Client: The target is a nitroreductase domain-containing protein from Streptosporangiaceae.

Target sequence: MTVLALRQATRFYRPVGIDQATMAGVLQAPSSARAALSTAETVPHVQILAAAYRVEGLRPGLYDVDPAGTRVTFLVDLPPAREWLLQDEFANAPLVTVVTCDLPAVAAAGAHAHRMVMHQAGVAAHSMWLAAGGRGLSGSIFGGLVPWGMPLSGFRPGGTRSPLLAFACGLPISDPAISPWGTAGGWTGGS

Starting minibinder: MTALERLQELYDKYGGDHEDLDITYYAIQYETLMYYAKLYSEEDQEEIAQDIADDWEEYLKKNN

Predicted structure:
């Protein structure tokens, strides 16, 4: 069975954390994937924020991730999930990453630049999903953010990080293909 | 029909399929475009929407 064969969207996560080595493996994947692509210096690169809810030894918070994915810097405490996530059950995941860009600069460069940063965002999120899967985690790529609810959001005064998409990962409550609550969200504590 | 209208129809019909990674990705691209639409000229919005809608329709044809 391959990592790709195990890849399925997961919305409901067990209330367990991940270790820092696992988080690092997920966060480093975009840099490795980007190295396989040629990137023009005039096209803005995507940047990653990590919402660490339950990472062993790490203060819960929103972290800036360096371009190589080898360092994280605490930025701020996470707001209540419903303030920044449309589907607040994603806050039950131990790790949520957000791919961001300087979107005003992208828009000034036109439609081609937009396409390139969305491609970069997709590659980044997909690479993190594959890396999580290779470490026994399930995940989900989603876009359901409240645009100005995320700290540092480009929709907020003084914000510089426009969210493009997000990725959640962790251990699933049950079979990733089956939700015990249909469309209703929430963690139950049971398995 | 404009490209944005084409894309909105795809989103309304298919955008709720969270089990298909490619569909999820196209739906996110529509949502992102709409969240940030005012940063783009109408011409740029149409070009972006055209690209997304074309890719989405091609994906659907290959998987029907």
């Amino acid at each position: 069975m391959t990592v790709l064969a195990l890849r399925q969207a997961t919305r409901f996560y067990r209330p367990v954390g991940i270790d820092q080595a696992t988080m690092a493996g997920v966060l480093q994947a975009p840099s490795s994937a980007r190295a396989a692509l040629s990137t023009a210096e005039t096209v803005p690169h995507v940047q990653i924020l990590a919402a660490a809810y339950r990472v062993e030894g790490l203060r819960p918070g929103l972290y800036d991730v360096d371009p190589a994915g080898t360092r994280v810097t605490f930025l701020v405490d996470l707001p209540p999930a419903r303030e920044w996530l449309l589907q607040d059950e994603f806050a039950n995941a131990p790790l949520v990453t957000v791919v961001t860009c300087d979107l005003p600069a992208v828009a000034a460069a036109g439609a081609h630049a937009h396409r390139m940063v969305m491609h970069q965002a997709g590659v980044a999120a997909h690479s993190m999903w594959l890396a999580a899967g290779g470490r026994g985690l399930s995940g989900s790529i989603f876009g359901g953010l409240v645009p100005w609810g995320m700290p540092l959001s480009g929709f907020r005064p003084g914000g510089t990080r426009s969210p493009l998409l997000a990725f959640a990962c962790g251990l699933p409550i049950s079979d990733p293909a089956i939700s015990p609550w249909g469309t209703a969200g929430g963690w139950t504590g049971g398995s | 029909m404009t490209a944005l209208e084409r894309l909105q129809e795809l989103y309304d019909k298919y955008g709720g399929d969270h089990e298909d990674l490619d569909i999820t990705y196209y739906a996110i691209q529509y949502e992102t475009l709409m969240y940030y639409a005012k940063l783009y000229s109408e011409e740029d919005q149409e070009e972006i929407a055209q690209d997304i809608a074309d890719d989405w329709e091609e994906y659907l044809k290959k998987n029907n």

Consultant: None of these binders has been made or assayed, so every structure and binding effect is a prediction.

Client: The starting design is our template. What if we change its isoleucine 28 to valine, tyrosine 36 to isoleucine and isoleucine 48 to valine?

Consultant: Ile28 rests on the target's Ile141, Phe142 and Gly143, and Ile48 on its Ala111 and His114. Tyr36 touches target Leu103, Phe155 and Ser162 and hydrogen-bonds to the Pro163 backbone. Computed binding falls sharply. No reliable bound arrangement emerges, so the loss cannot be assigned to one substitution.

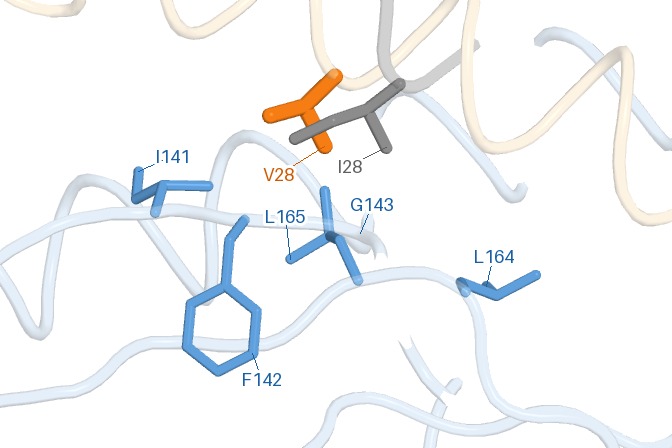
Isoleucine 28 to valine, with the old side chain gray, the new one orange, and target residues, including Ile141, Phe142 and Gly143, blue. Here and below, any dashes link polar atoms that lie close in one sampled model; only those that persist from model to model count as bonds in the text.

Client: How about leucine 21 to glutamate?

Consultant: Leu21, in the binder's second helix, lies against target Arg7 and Trp129. The substitution is predicted to be neutral, and the template keeps leucine. Glutamate still touches Trp129, and forms a salt bridge with Arg7 and a hydrogen bond to target His126. These may only repay the cost of stripping water from its charge.

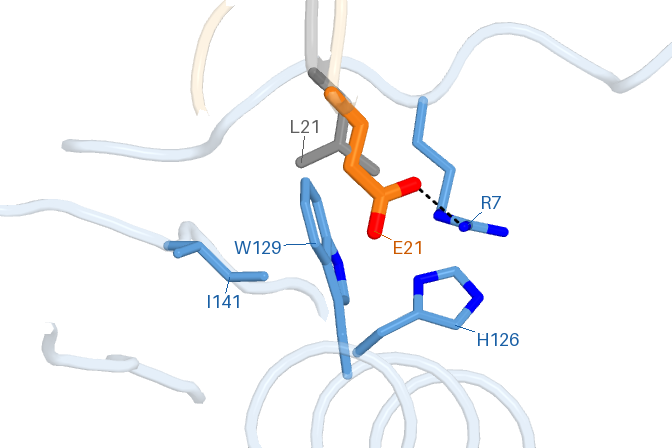
Leucine 21 to glutamate, beside target Arg7, His126 and Trp129.

Client: And isoleucine 28 to methionine, tyrosine 35 to asparagine and isoleucine 48 to valine together?

Consultant: Tyr35 leans on target Pro147, while the isoleucines cover the target patches around Phe142 and Ala111. This variant is predicted to be strongly deleterious. It has no dependable placement, so contacts cannot tell us which change matters.

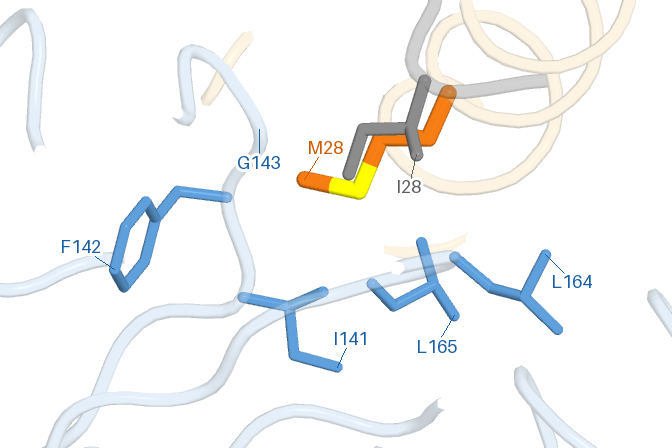
Isoleucine 28 to methionine, near target Ile141, Phe142 and Leu165.

Client: What does tyrosine 40 to asparagine do?

Consultant: Tyr40, in a binder loop, contacts target Ala107 and His114 and hydrogen-bonds to that histidine. The change is predicted to weaken binding. Asparagine only grazes both residues, probably because it is too short. New contacts from binder Tyr35 and Tyr36 to target Pro157 do not appear to compensate.

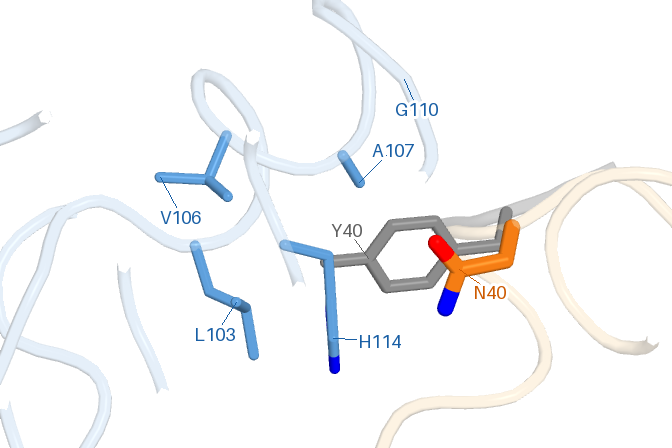
Tyrosine 40 to asparagine, with target Ala107 and His114.

Client: And tyrosine 40 to histidine?

Consultant: This replaces the same ring and hydroxyl beside target Ala107 and His114. Computed binding goes down. Histidine keeps contact with both but makes no hydrogen bond. Since asparagine also lacks that bond, the likely lesson is that packing alone is insufficient, and tyrosine's reach places its polar group where it is needed.

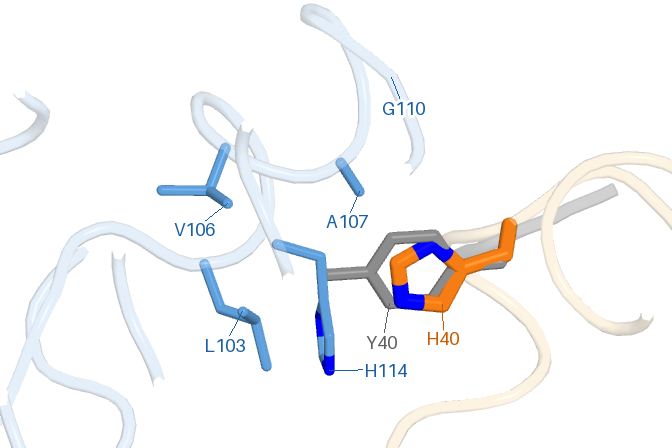
Tyrosine 40 to histidine, with target Ala107 and His114.

Client: Suppose we combine isoleucine 28 to arginine, tyrosine 40 to aspartate and aspartate 44 to asparagine.

Consultant: Ile28 sits on the target strand around Phe142, Tyr40 bonds to target His114, and Asp44, in the binder's third helix, touches target Ala111. The combination is predicted to weaken binding greatly, leaving no credible complex. Putting charges at two packing sites is plausibly costly, though their effects are not separated.

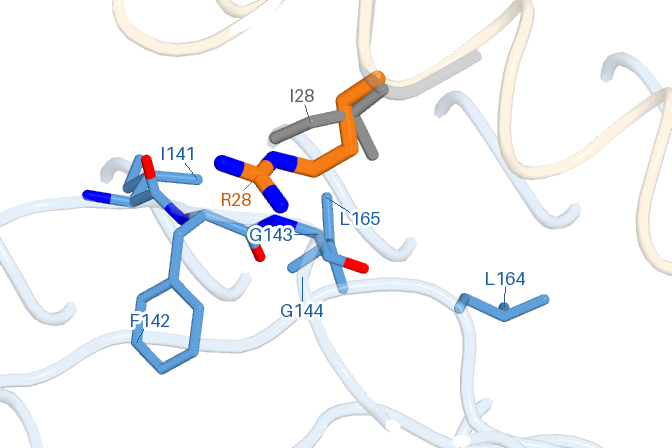
Isoleucine 28 to arginine, overlaid on the template's pose near target Ile141, Phe142 and Gly143.

Client: What about tyrosine 25 to arginine?

Consultant: Tyr25 lies over target Gly122 and Leu165 and hydrogen-bonds to the Met118 backbone. Computed binding drops steeply, and the binder's position becomes uncertain. Glycine leaves a flat patch on the target helix, which probably suits an aromatic ring better than a flexible, charged chain.

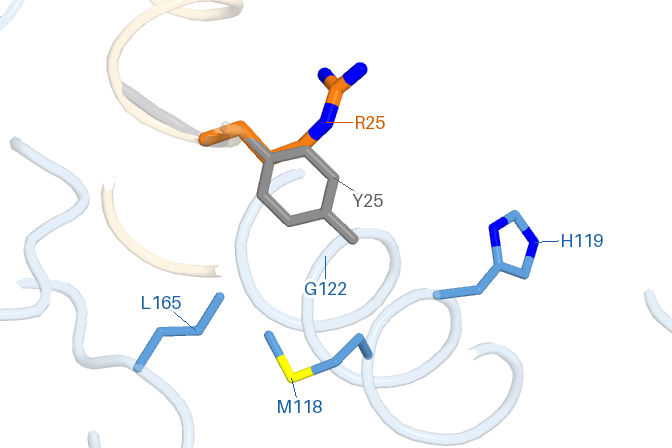
Tyrosine 25 to arginine, overlaid on the template's pose near target Met118, Gly122 and Leu165.

Client: How does tyrosine 36 to phenylalanine fare?

Consultant: Tyr36 sets its ring among target Leu103, Phe155 and Ser162 and bonds to the Pro163 backbone. Removing its hydroxyl is predicted to be deleterious. Phenylalanine preserves the packing and loses the hydrogen bond, which suggests that the bond itself contributes.

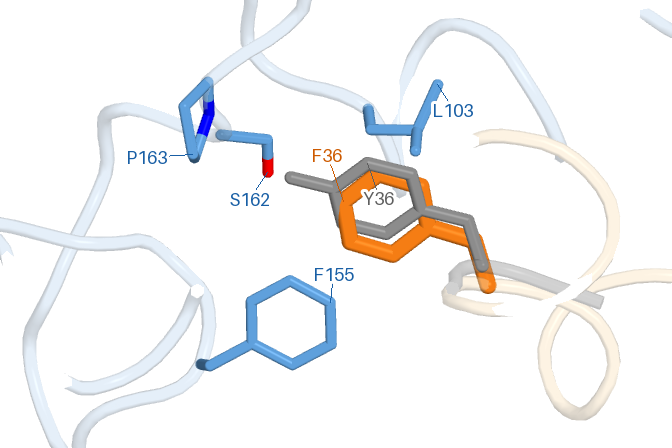
Tyrosine 36 to phenylalanine, among target Leu103, Phe155, Ser162 and Pro163.

Client: What happens with threonine 32 to valine?

Consultant: Thr32, in the second helix, touches target Met118 and hydrogen-bonds to the Leu164 backbone. The substitution is predicted to strengthen binding, and this variant becomes the template. Valine gives up the bond and nestles against both Met118 and Leu164, while binder Tyr25 loses contact with target Leu165. A methyl in place of a hydroxyl apparently suits these greasy neighbours, with little change in size.

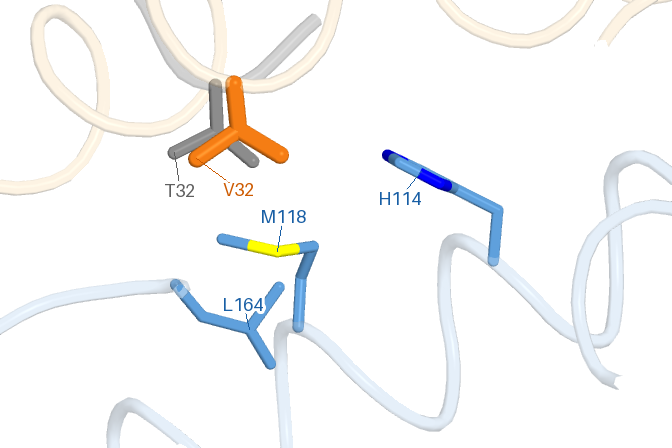
Threonine 32 to valine, beside target Met118 and Leu164.

Client: On that template, what about tyrosine 36 to leucine?

Consultant: Tyr36 still contacts target Leu103, Phe155 and Ser162 and bonds to Pro163. Computed binding goes down a long way. Leucine reaches Leu103 and Phe155 but loses both Ser162 and the hydrogen bond. Phenylalanine's milder loss on the earlier template suggests that the ring matters as well as the hydroxyl.

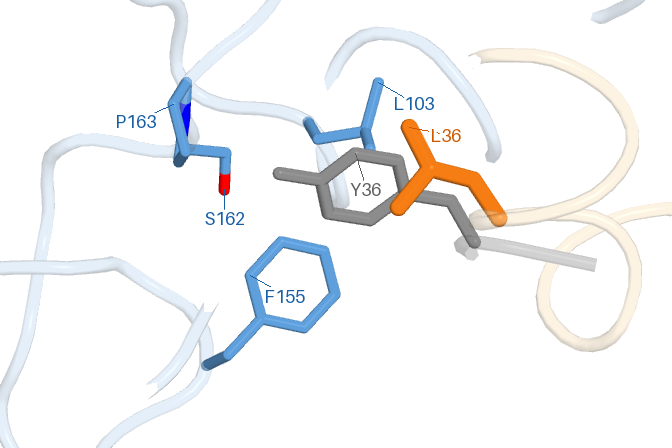
Tyrosine 36 to leucine, among target Leu103, Phe155, Ser162 and Pro163.

Client: And isoleucine 28 to leucine?

Consultant: In this template, Ile28 meets target Phe142, Gly143 and Leu165. The swap is predicted to be highly deleterious. Leucine retains Phe142 and Leu165 but loses Gly143, and the binder shifts on the target. The two side chains are isomers, so shape is the likely cause: isoleucine branches closer to the backbone.

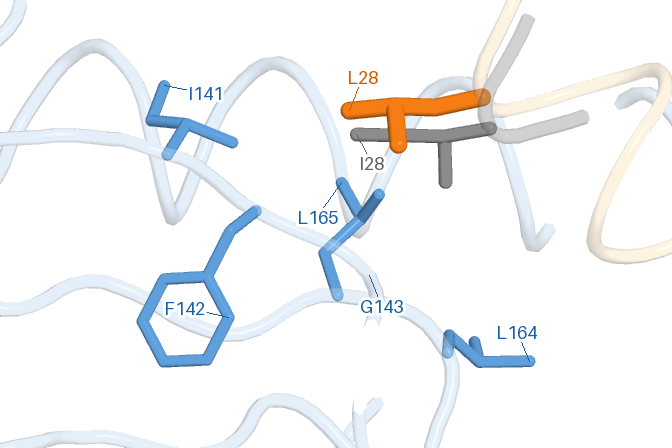
Isoleucine 28 to leucine, against target Phe142, Gly143 and Leu165.

Client: What comes of tyrosine 35 to arginine?

Consultant: Tyr35 rests on Pro147 of the target. Computed binding goes up, and Arg35 joins Val32 in the template. Arginine keeps Pro147, adds target Phe155 and hydrogen-bonds to the Gly143 backbone. Its long stem can pack while its tip reaches a backbone carbonyl, which probably explains the gain.

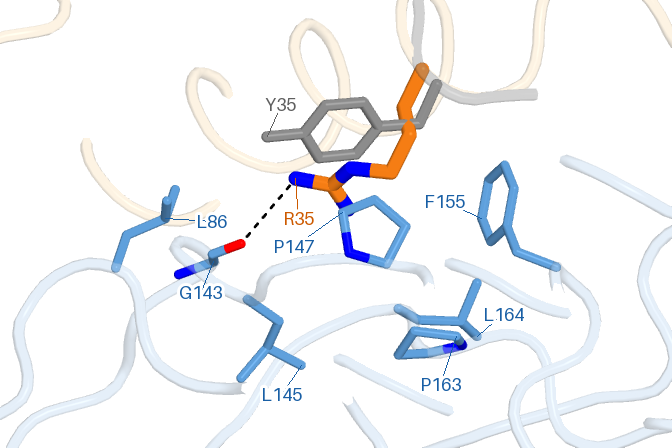
Tyrosine 35 to arginine, with target Gly143, Pro147 and Phe155.

Client: What about isoleucine 28 to valine by itself?

Consultant: Ile28 again sits against target Phe142, Gly143 and Leu165. Shortening it is predicted to weaken binding. Valine touches the same residues, so the contacts alone do not explain this. It may preserve the branching that leucine lacks while filling the space less completely than isoleucine.

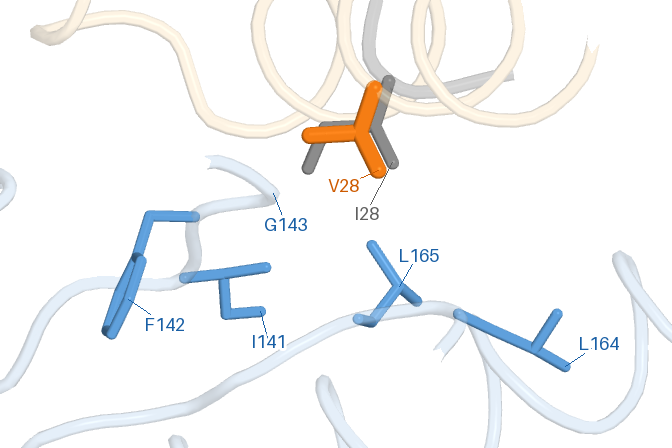
Isoleucine 28 to valine, against target Phe142, Gly143 and Leu165.

Client: Consider tyrosine 25 to tryptophan, leucine 39 to methionine and aspartate 51 to serine.

Consultant: Here Tyr25 covers target Gly122 and bonds to the Met118 and His119 backbones. Leu39 touches target Leu103, Pro104 and Ala107, and Asp51 forms a salt bridge with target Arg115. The set is predicted to be beneficial, and all three enter the template.

Trp25 loses the hydrogen bonds but spreads across target Met118, Gly122 and Leu165. Met39 keeps leucine's partners and adds target Gly158, while Ser51 hardly reaches Arg115. Elsewhere, binder Arg35 gains a bond to the target's Pro163 backbone, Asp44 picks up target Gly110, and Leu21 loses target Ile141. Broader packing may outweigh the lost polar interactions, but no single substitution can take the credit.

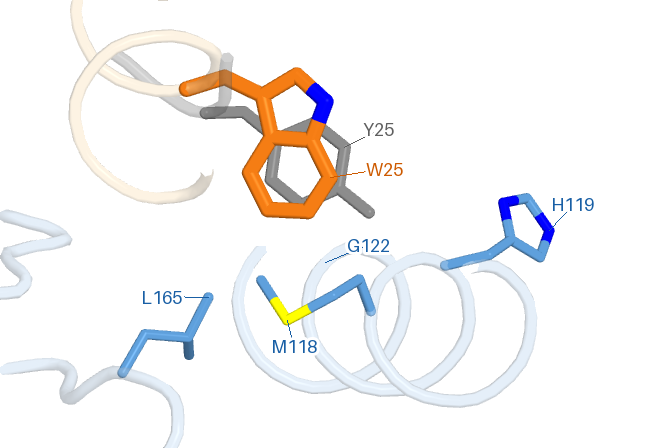
Tyrosine 25 to tryptophan, beside target Met118, Gly122 and Leu165.

Client: And glutamate 19 to aspartate, valine 32 to phenylalanine and tyrosine 36 to leucine?

Consultant: Glu19, in a binder loop, only brushes target Arg7 and Gln8. Val32 fits against target Met118 and Leu164, and Tyr36 now touches target Leu103, Pro157 and Ser162 while bonding to Pro163. This variant is predicted to weaken binding severely, with no trustworthy bound structure. Leucine at 36 is already costly alone in an earlier template, and phenylalanine might crowd position 32, but the effects cannot be disentangled.

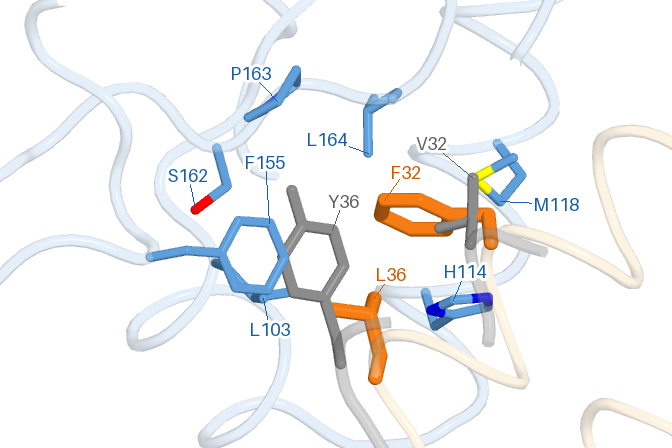
Tyrosine 36 to leucine and valine 32 to phenylalanine, near target Leu103, Met118, Pro163 and Leu164.

Client: Which design comes out best overall?

Consultant: The one carrying Trp25, Val32, Arg35, Met39 and Ser51, whose predicted binding is far stronger than the starting design's and whose interface is confidently modelled.

Its sequence: MTALERLQELYDKYGGDHEDLDITWYAIQYEVLMRYAKMYSEEDQEEIAQSIADDWEEYLKKNN

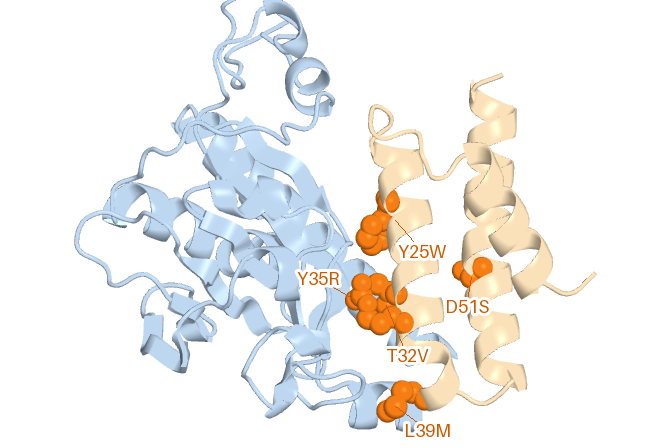
The final complex, with the target pale blue, the binder pale orange, and side chains that differ from the start as orange spheres.

Client: So what does this target want from a binder?

Consultant: The predictions favor a largely nonpolar face on the binder's second helix. Position 28 prefers isoleucine to leucine or valine against target Phe142, Gly143 and Leu165, and position 32 prefers valine to threonine beside target Met118 and Leu164. An aromatic ring suits position 25, over target Gly122, although tryptophan there and methionine at 39 are supported only as a group with Ser51.

They also favor long side chains that both pack and hydrogen-bond: Arg35 to the target backbone at Gly143 and Pro163, Tyr36 to Pro163, and the loop residue Tyr40 to target His114. The third helix adds contacts around target Ala111, though its positions are never varied alone.

Salt bridges seem less important, since adding one at binder position 21 is predicted to be neutral and the best design does without the one at 51. The predictions argue against reshaping Ile28, putting arginine at 25, or trading Tyr36 or Tyr40 for side chains that lose their hydrogen bonds.